# Substitutions in a nanobody against a Bacteroidota VOC family protein

The starting design was a 117-residue nanobody (VHH) set against a VOC family protein from Bacteroidota. Every structure and every change in binding described here came from prediction, not measurement.

Target sequence: MAQINAYLTFAGKCREAMTFYRECLGGELEFIVIEDSPMAGHFPAELQKSILHSSLAKGNLILLATDMTGPDGMVKGNNVSLSVTCDSEAEMNDYFSALSAGGKVTYPLEDFFAGRMGSLVDKFGMYWSVYYDKKSGQ

Starting nanobody: EVQLVESGGGLVQTGGSLRLSCTASGSNVDLTPEGWYRQVPGTQYELVAGILRLGLLLYEDSVKGRFTISRDNAKNTLYLQMNSLKPEDTGMYYCAGVDPIRVKWSWGQGTQVTVSS

In silico complex, binder last:
Amino acid sequence: MAQINAYLTFAGKCREAMTFYRECLGGELEFIVIEDSPMAGHFPAELQKSILHSSLAKGNLILLATDMTGPDGMVKGNNVSLSVTCDSEAEMNDYFSALSAGGKVTYPLEDFFAGRMGSLVDKFGMYWSVYYDKKSGQ
Amino acid sequence: EVQLVESGGGLVQTGGSLRLSCTASGSNVDLTPEGWYRQVPGTQYELVAGILRLGLLLYEDSVKGRFTISRDNAKNTLYLQMNSLKPEDTGMYYCAGVDPIRVKWSWGQGTQVTVSS
Repeated sequence: MAQINAYLTFAGKCREAMTFYRECLGGELEFIVIEDSPMAGHFPAELQKSILHSSLAKGNLILLATDMTGPDGMVKGNNVSLSVTCDSEAEMNDYFSALSAGGKVTYPLEDFFAGRMGSLVDKFGMYWSVYYDKKSGQ
Repeated sequence: EVQLVESGGGLVQTGGSLRLSCTASGSNVDLTPEGWYRQVPGTQYELVAGILRLGLLLYEDSVKGRFTISRDNAKNTLYLQMNSLKPEDTGMYYCAGVDPIRVKWSWGQGTQVTVSS
């Protein structure tokens, strides 16, 4: 069965960002570092600590990330955001507060007809929506 | 479970060509072969050529201009076109990739390339 996974590019900040996301969301974090890989000898010294692949997993919450860029480098945009649907209002408040630390709240947590939602840009420039579905509480 | 299966090795004279293929088989949709490696005497693996997720190409200096790596995503197959072969290209060639979710390397069993002078 096909799935969609978020695969983030940080161009040097992957370890810092993914560690931050584990602190915010919890889960199991794993890295493959260039220097510990069989391809280490083909990377310059300044890239030896770079993250080839990483995964943060907590149940159905899966984030993948790398420091490896393509030929065009990395361009940050605003056309994609990551949406987190929380199991409780307390979880929503905790995630929203943690993810927004050092970043910018773009829409504060507010009620709407189906639940509560807020939006932010985190300190690494990633766009988030944090959502609590009121019907899941019933 | 995912297996990487190499083919295309063989005996060839100096100046000849070979095309190696590596196909990922199994039900794991997350594993994509990323590189070709050669085992150096003394148990070291050396990257010969690689294609990273966003298209970055890597080549060992000694093969640049002679070898070309490519990928056919529809067939989940990684290729290594080896031209102008030299005796020093002789070795066991392995295909490898990373399961990004398990963060674990998968290796093929290898295919022998022998270049006679």

Residues are numbered sequentially along each chain, not by an antibody scheme. The binder's CDR3 lay against the target's strands, with Val98 on Ile32 and His53, and Val103 on Glu30, Phe31, Ile32 and Ser55. In CDR1, Glu34 hydrogen-bonded to target His53. CDR2 reached target Tyr7 and the loop residues Met39, Phe43, Met68 and Thr69. Binder Tyr37, Trp105 and Trp107 gathered around target Pro38, while framework Leu47 met the helical target residue His42.

Each round modified the baseline, meaning the best design up to that point, and was compared with it.

## Round 1: L54T and W105S

Together, L54T and W105S greatly weakened predicted binding. In the baseline, CDR2 Leu54 rested on target Thr69, and CDR3 Trp105 covered target Pro38 and Leu52. The variant could not be placed reliably. Losing the broad indole ring probably uncovered a hydrophobic patch, although the pair did not separate the two effects. Neither substitution was kept.

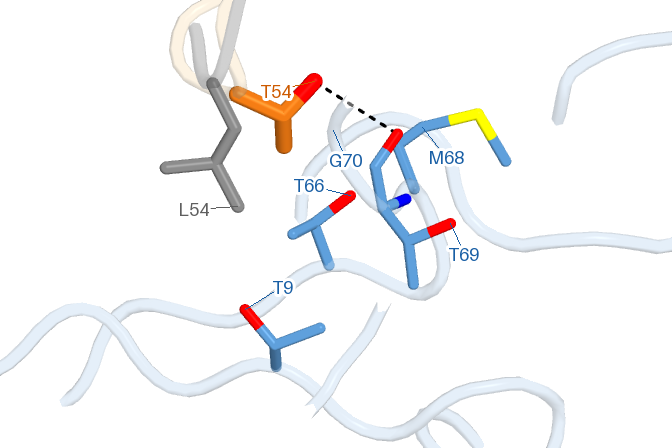
L54T near target Met68, Thr69 and Gly70, with the old side chain gray, the new one orange and target residues blue. Dashes in these pictures mark polar contacts in a single prediction; the discussion ignores those that don't recur across predictions.

## Round 2: V98R and V103L

Following V98R and V103L, predicted binding was sharply reduced. Both CDR3 valines had touched target Ile32, and no dependable binding mode emerged without them. A long, charged arginine or a bulkier leucine may have crowded the strand surface. The baseline stood.

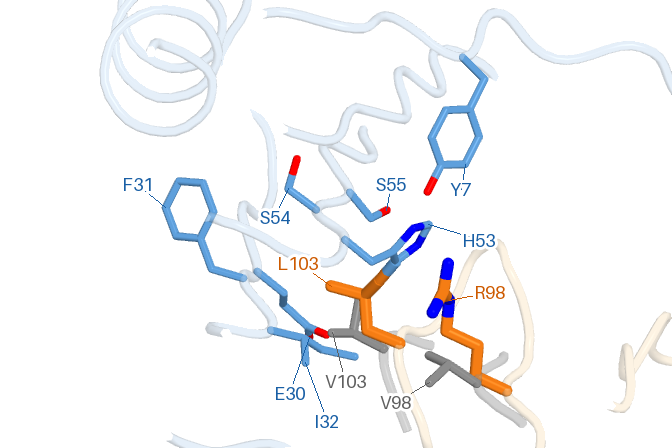
V98R and V103L with target Glu30, Ile32, His53 and Ser55.

## Round 3: R102T

Against the baseline, the R102T variant won on predicted affinity. Arg102 in CDR3 had no stable partner, and threonine only grazed target Glu30. Elsewhere, binder Leu58 gained target Met39, while binder Leu52, Val98 and Val103 lost target Met68, His53 and Phe31, respectively. These shifts did not clearly explain the gain. R102T was carried forward.

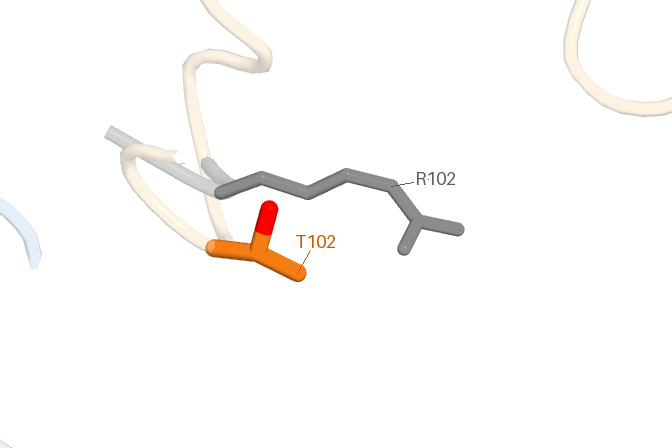
R102T, with no target residue close enough to be drawn.

## Round 4: L58W

Under L58W, the modelled interface became far weaker. Leu58 in CDR2 had nestled against target Met39, His42 and Phe43, whereas the tryptophan variant found no credible placement. This largely hydrophobic niche probably had room for leucine but not for a rigid double ring. Leu58 stayed.

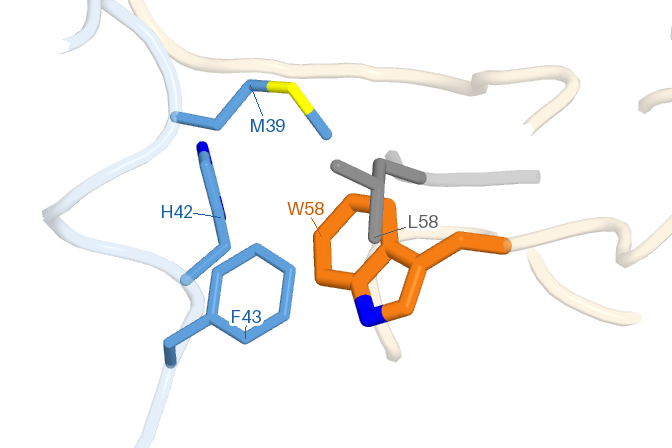
L58W with target Met39, His42 and Phe43.

## Round 5: L54S and I101L

The variant with L54S and I101L was predicted to be affinity-preserving. Ser54 still touched target Thr69 and added a hydrogen bond to its backbone. In CDR3, Leu101 kept isoleucine's contact with target Ile62 but lost the backbone hydrogen bond to target Ser55. The changes may have offset each other, and neither was adopted. The tolerance of a small polar residue at 54 hinted that W105S had been the costlier part of round 1.

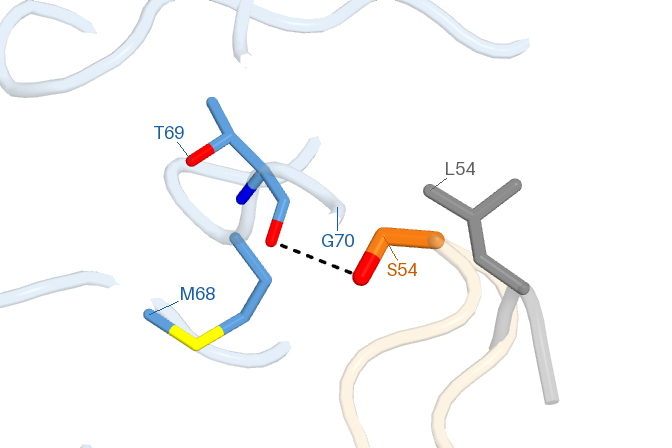
L54S beside target Met68, Thr69 and Gly70.

## Round 6: R53Q

R53Q left predicted binding essentially unchanged. Like arginine, glutamine at this CDR2 position lay against target Tyr7, and it added hydrogen bonds to target Thr66 and the backbone of target Leu52. These may only have repaid the cost of taking polar groups out of water. The baseline was retained.

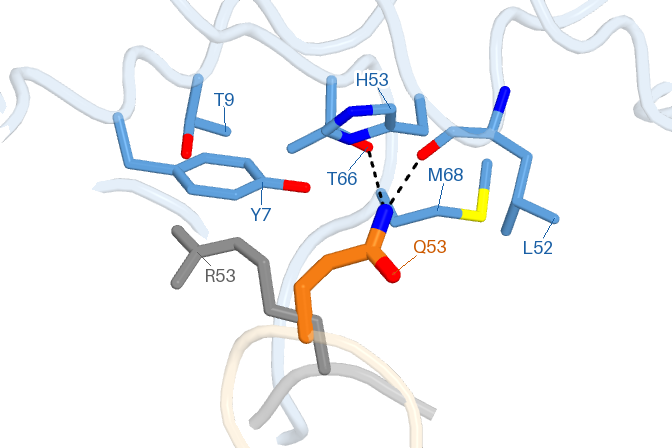
R53Q with target Tyr7, Leu52 and Thr66.

## Round 7: I101P

Following I101P, predicted binding was reduced. Ile101 had touched target Ile62 and formed a backbone hydrogen bond to target Ser55, but proline merely brushed Ser55. Proline has no amide hydrogen and constrains the backbone. Since the leucine variant had lost that bond without an overall penalty, the missing Ile62 contact or a stiffer loop may have mattered too. Ile101 stayed.

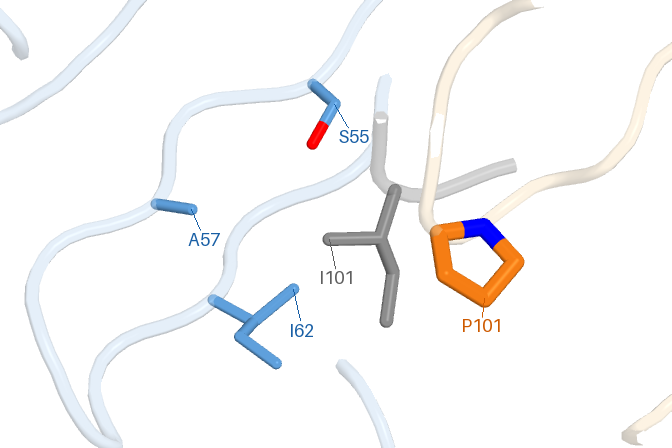
I101P near target Ser55 and Ile62.

## Round 8: R53H

The R53H variant tied with the baseline on predicted affinity. Histidine preserved the contact with target Tyr7, so a ring apparently served there about as well as arginine's long chain. As in the preceding three rounds, binder Leu58 lost touch with target Met39. The substitution was not taken up in this round.

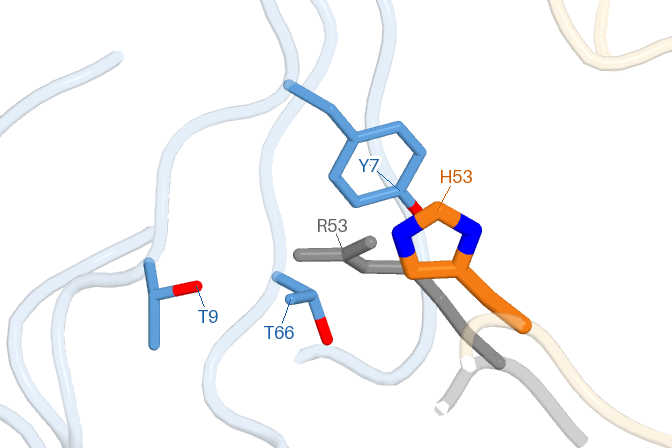
R53H with target Tyr7, Thr9 and Thr66.

## Round 9: P33N and L56R

Under P33N and L56R, the modelled interface became stronger. Neither CDR1 Pro33 nor CDR2 Leu56 had made a lasting contact. Asn33 now lay against target Leu52, and Arg56 lightly reached target Phe43, Met68 and Thr69. Binder Leu52 also regained target Met68, and Val103 picked up target His53, though Leu58 lost target Met39.

Replacing proline may have let CDR1 settle closer, and arginine may have suited the interface rim, but the credit could not be divided. Both entered the baseline.

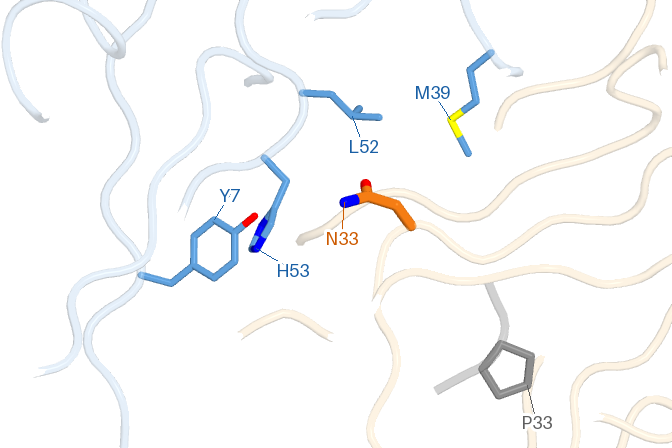
P33N near target Met39, Leu52 and His53, with the old binder laid onto the new pose.

## Round 10: V103I

Variant V103I was predicted to be affinity-lowering. Isoleucine kept valine's contacts with target Glu30, Ile32 and His53 and added Ser55. Touching more of the target thus brought no benefit, perhaps because the extra carbon crowded CDR3 against the strands. It was discarded.

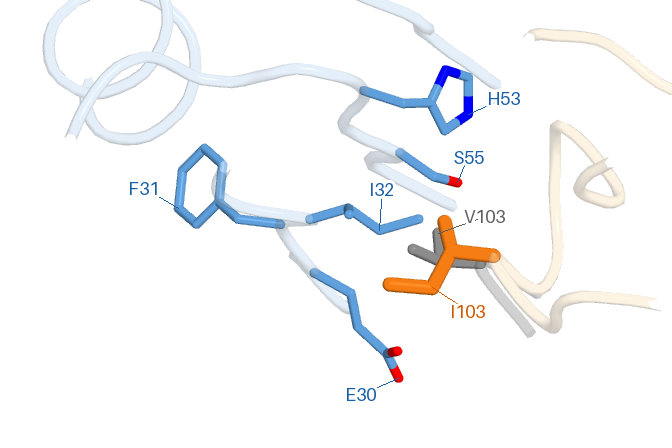
V103I with target Glu30, Ile32, His53 and Ser55.

## Round 11: T32V and V103N

T32V with V103N left predicted binding about where it was. In CDR1, Val32 skimmed target His53 just as threonine had. Asn103 stayed against target Glu30 and Ile32 and hydrogen-bonded to His53. Meanwhile, binder Ile101 gained target Leu64 but lost its backbone bond to target Ser55, so one polar interaction may simply have replaced another. The pair was not kept.

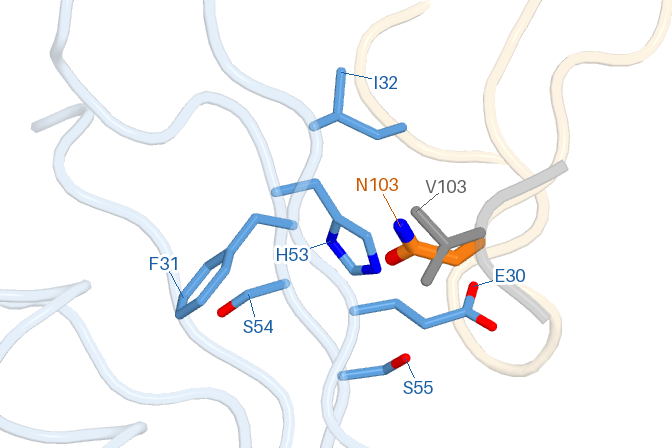
V103N with target Glu30, Ile32 and His53.

## Round 12: V98Q

Following V98Q, predicted binding was reduced. Val98 had sat on target Ile32, whereas glutamine lay against target His53. Binder Trp105 also lost Ile32, although it and Asn33 gained target Met39. A longer, polar side chain was probably a poor cover for the hydrophobic Ile32, consistent with the arginine variant in round 2. Val98 stayed.

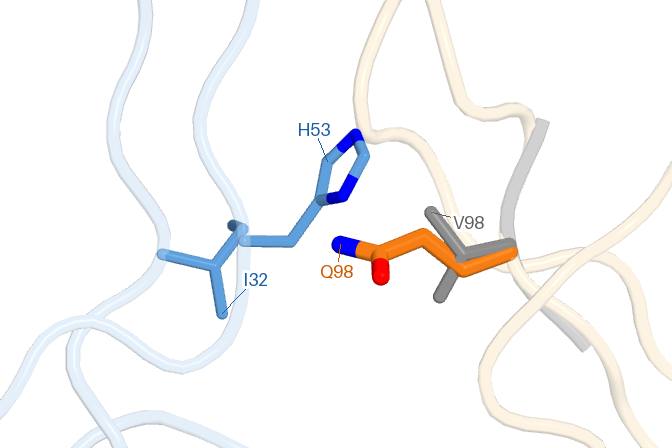
V98Q with target Ile32 and His53.

## Round 13: R53W

Against the baseline, the R53W variant tied on predicted affinity. By now, Arg53 both touched target Tyr7 and hydrogen-bonded to target Thr9. Tryptophan kept only the Tyr7 contact, suggesting that the site had room for bulk and depended little on that bond. The baseline did not change.

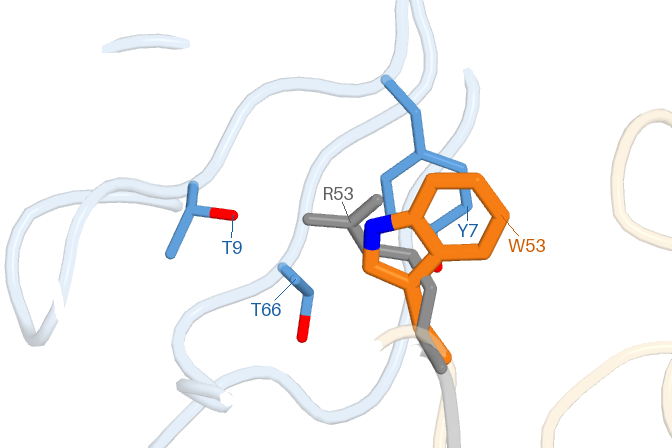
R53W with target Tyr7, Thr9 and Thr66.

## Round 14: V103Y

Under V103Y, the modelled interface became much weaker. Valine had fitted against target Glu30, Ile32 and His53, but no trustworthy complex was obtained with tyrosine. Given the result with isoleucine, the aromatic ring was most likely too large. It was dropped.

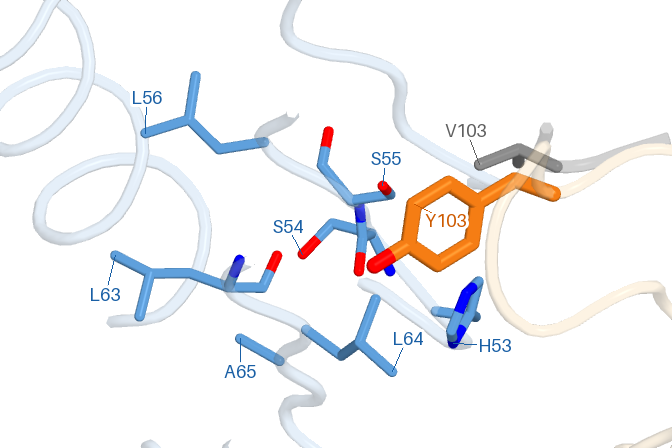
V103Y near target His53, Ser55 and Leu64, with the variant laid onto the earlier design's pose.

## Round 15: R53H

On the current baseline, R53H was predicted to be affinity-enhancing. Histidine kept the contact with target Tyr7 and gave up arginine's hydrogen bond to target Thr9, so the contacts did not explain the gain. The same substitution had tied in round 8, before P33N and L56R. Its value may have depended on those changes, for instance by removing a positive charge near Arg56. R53H was carried forward.

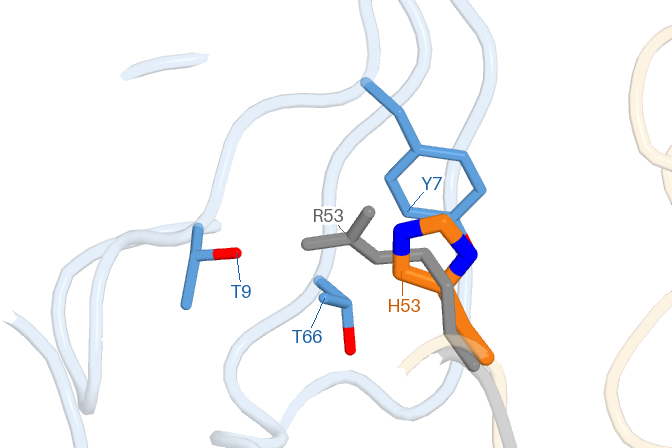
R53H on the updated baseline, with target Tyr7, Thr9 and Thr66.

## Round 16: T32V and V103A

T32V and V103A together strengthened predicted binding. Val32, like threonine, only grazed target Tyr7 and His53. Val103 had touched target Glu30, Ile32, His53 and Ser55, and alanine retained just Ile32. Relief of crowding would fit the losses seen with isoleucine and tyrosine, but alanine was never tried alone, so Val32 may have contributed. Both joined the baseline.

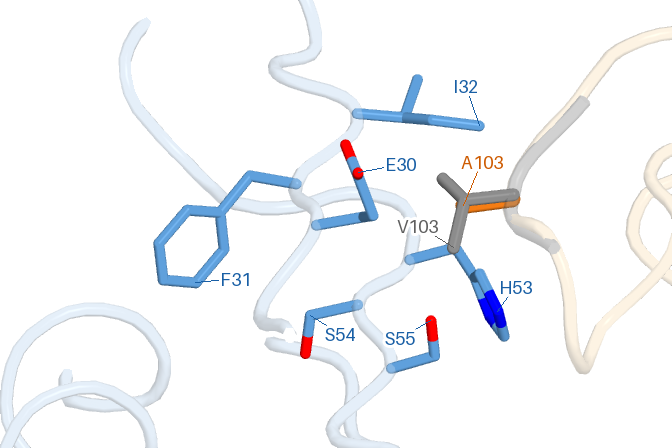
V103A with target Glu30, Ile32, His53 and Ser55.

## Round 17: A103G

Following A103G, predicted binding was reduced. Alanine's methyl group had rested on target Ile32, while glycine came only faintly into contact with target Ile32 and His53. Removing the side chain probably left a gap and loosened CDR3. Ala103 stayed.

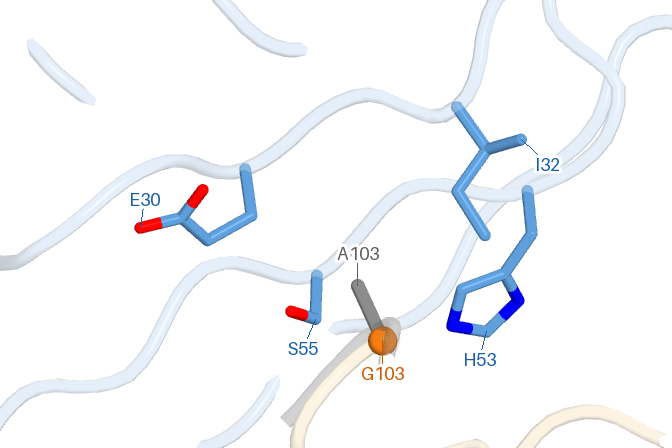
A103G with target Glu30, Ile32, His53 and Ser55.

## The final design

The best design was the one from round 16, carrying T32V, P33N, R53H, L56R, R102T and V103A. It was predicted to bind far better than the starting nanobody, and its interface was modelled with confidence.

Final nanobody: EVQLVESGGGLVQTGGSLRLSCTASGSNVDLVNEGWYRQVPGTQYELVAGILHLGRLLYEDSVKGRFTISRDNAKNTLYLQMNSLKPEDTGMYYCAGVDPITAKWSWGQGTQVTVSS

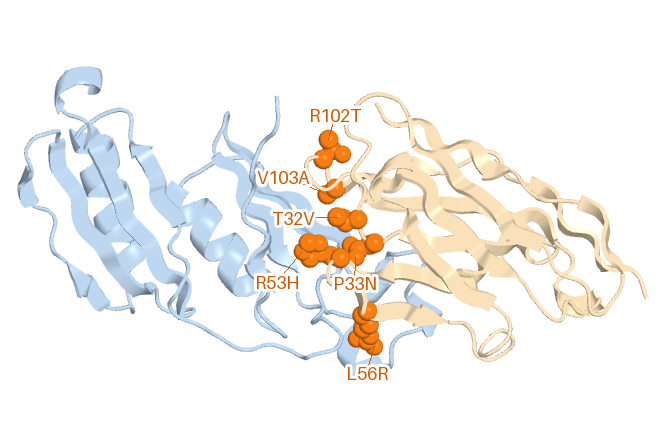
The whole final complex, with the target pale blue, the binder pale orange and the side chains that differ from the start as orange spheres.

## What this target wants from a binder

On the target's strands, the predictions favored compact nonpolar side chains around Ile32, with valine at binder position 98 and alanine, alongside Val32, at 103. Binder Ile101 covered target Ile62, and the backbone at Pro100 and Ile101 hydrogen-bonded to target His53 and Ser55.

On the target's loops, the favored design kept hydrophobic cover. Binder Trp105 spanned target Ile32, Pro38, Met39 and Leu52, with Tyr37 and Trp107 also on Pro38. Binder Leu47 met target Met39 and His42, binder Leu52 met Met39 and Met68, and binder Leu58 met Phe43. Position 53 accepted varied side chains against target Tyr7, with histidine preferred in the later background. The predictions also favored Thr102 and the pairing of Asn33 with Arg56.

They argued against tryptophan at 58, proline at 101, long polar residues at 98, and either bulky side chains or glycine at 103. Shrinking Trp105 looked risky, though it was tried only in a pair. Overall, the predictions favored a close, uncrowded fit over additional contacts or side-chain hydrogen bonds.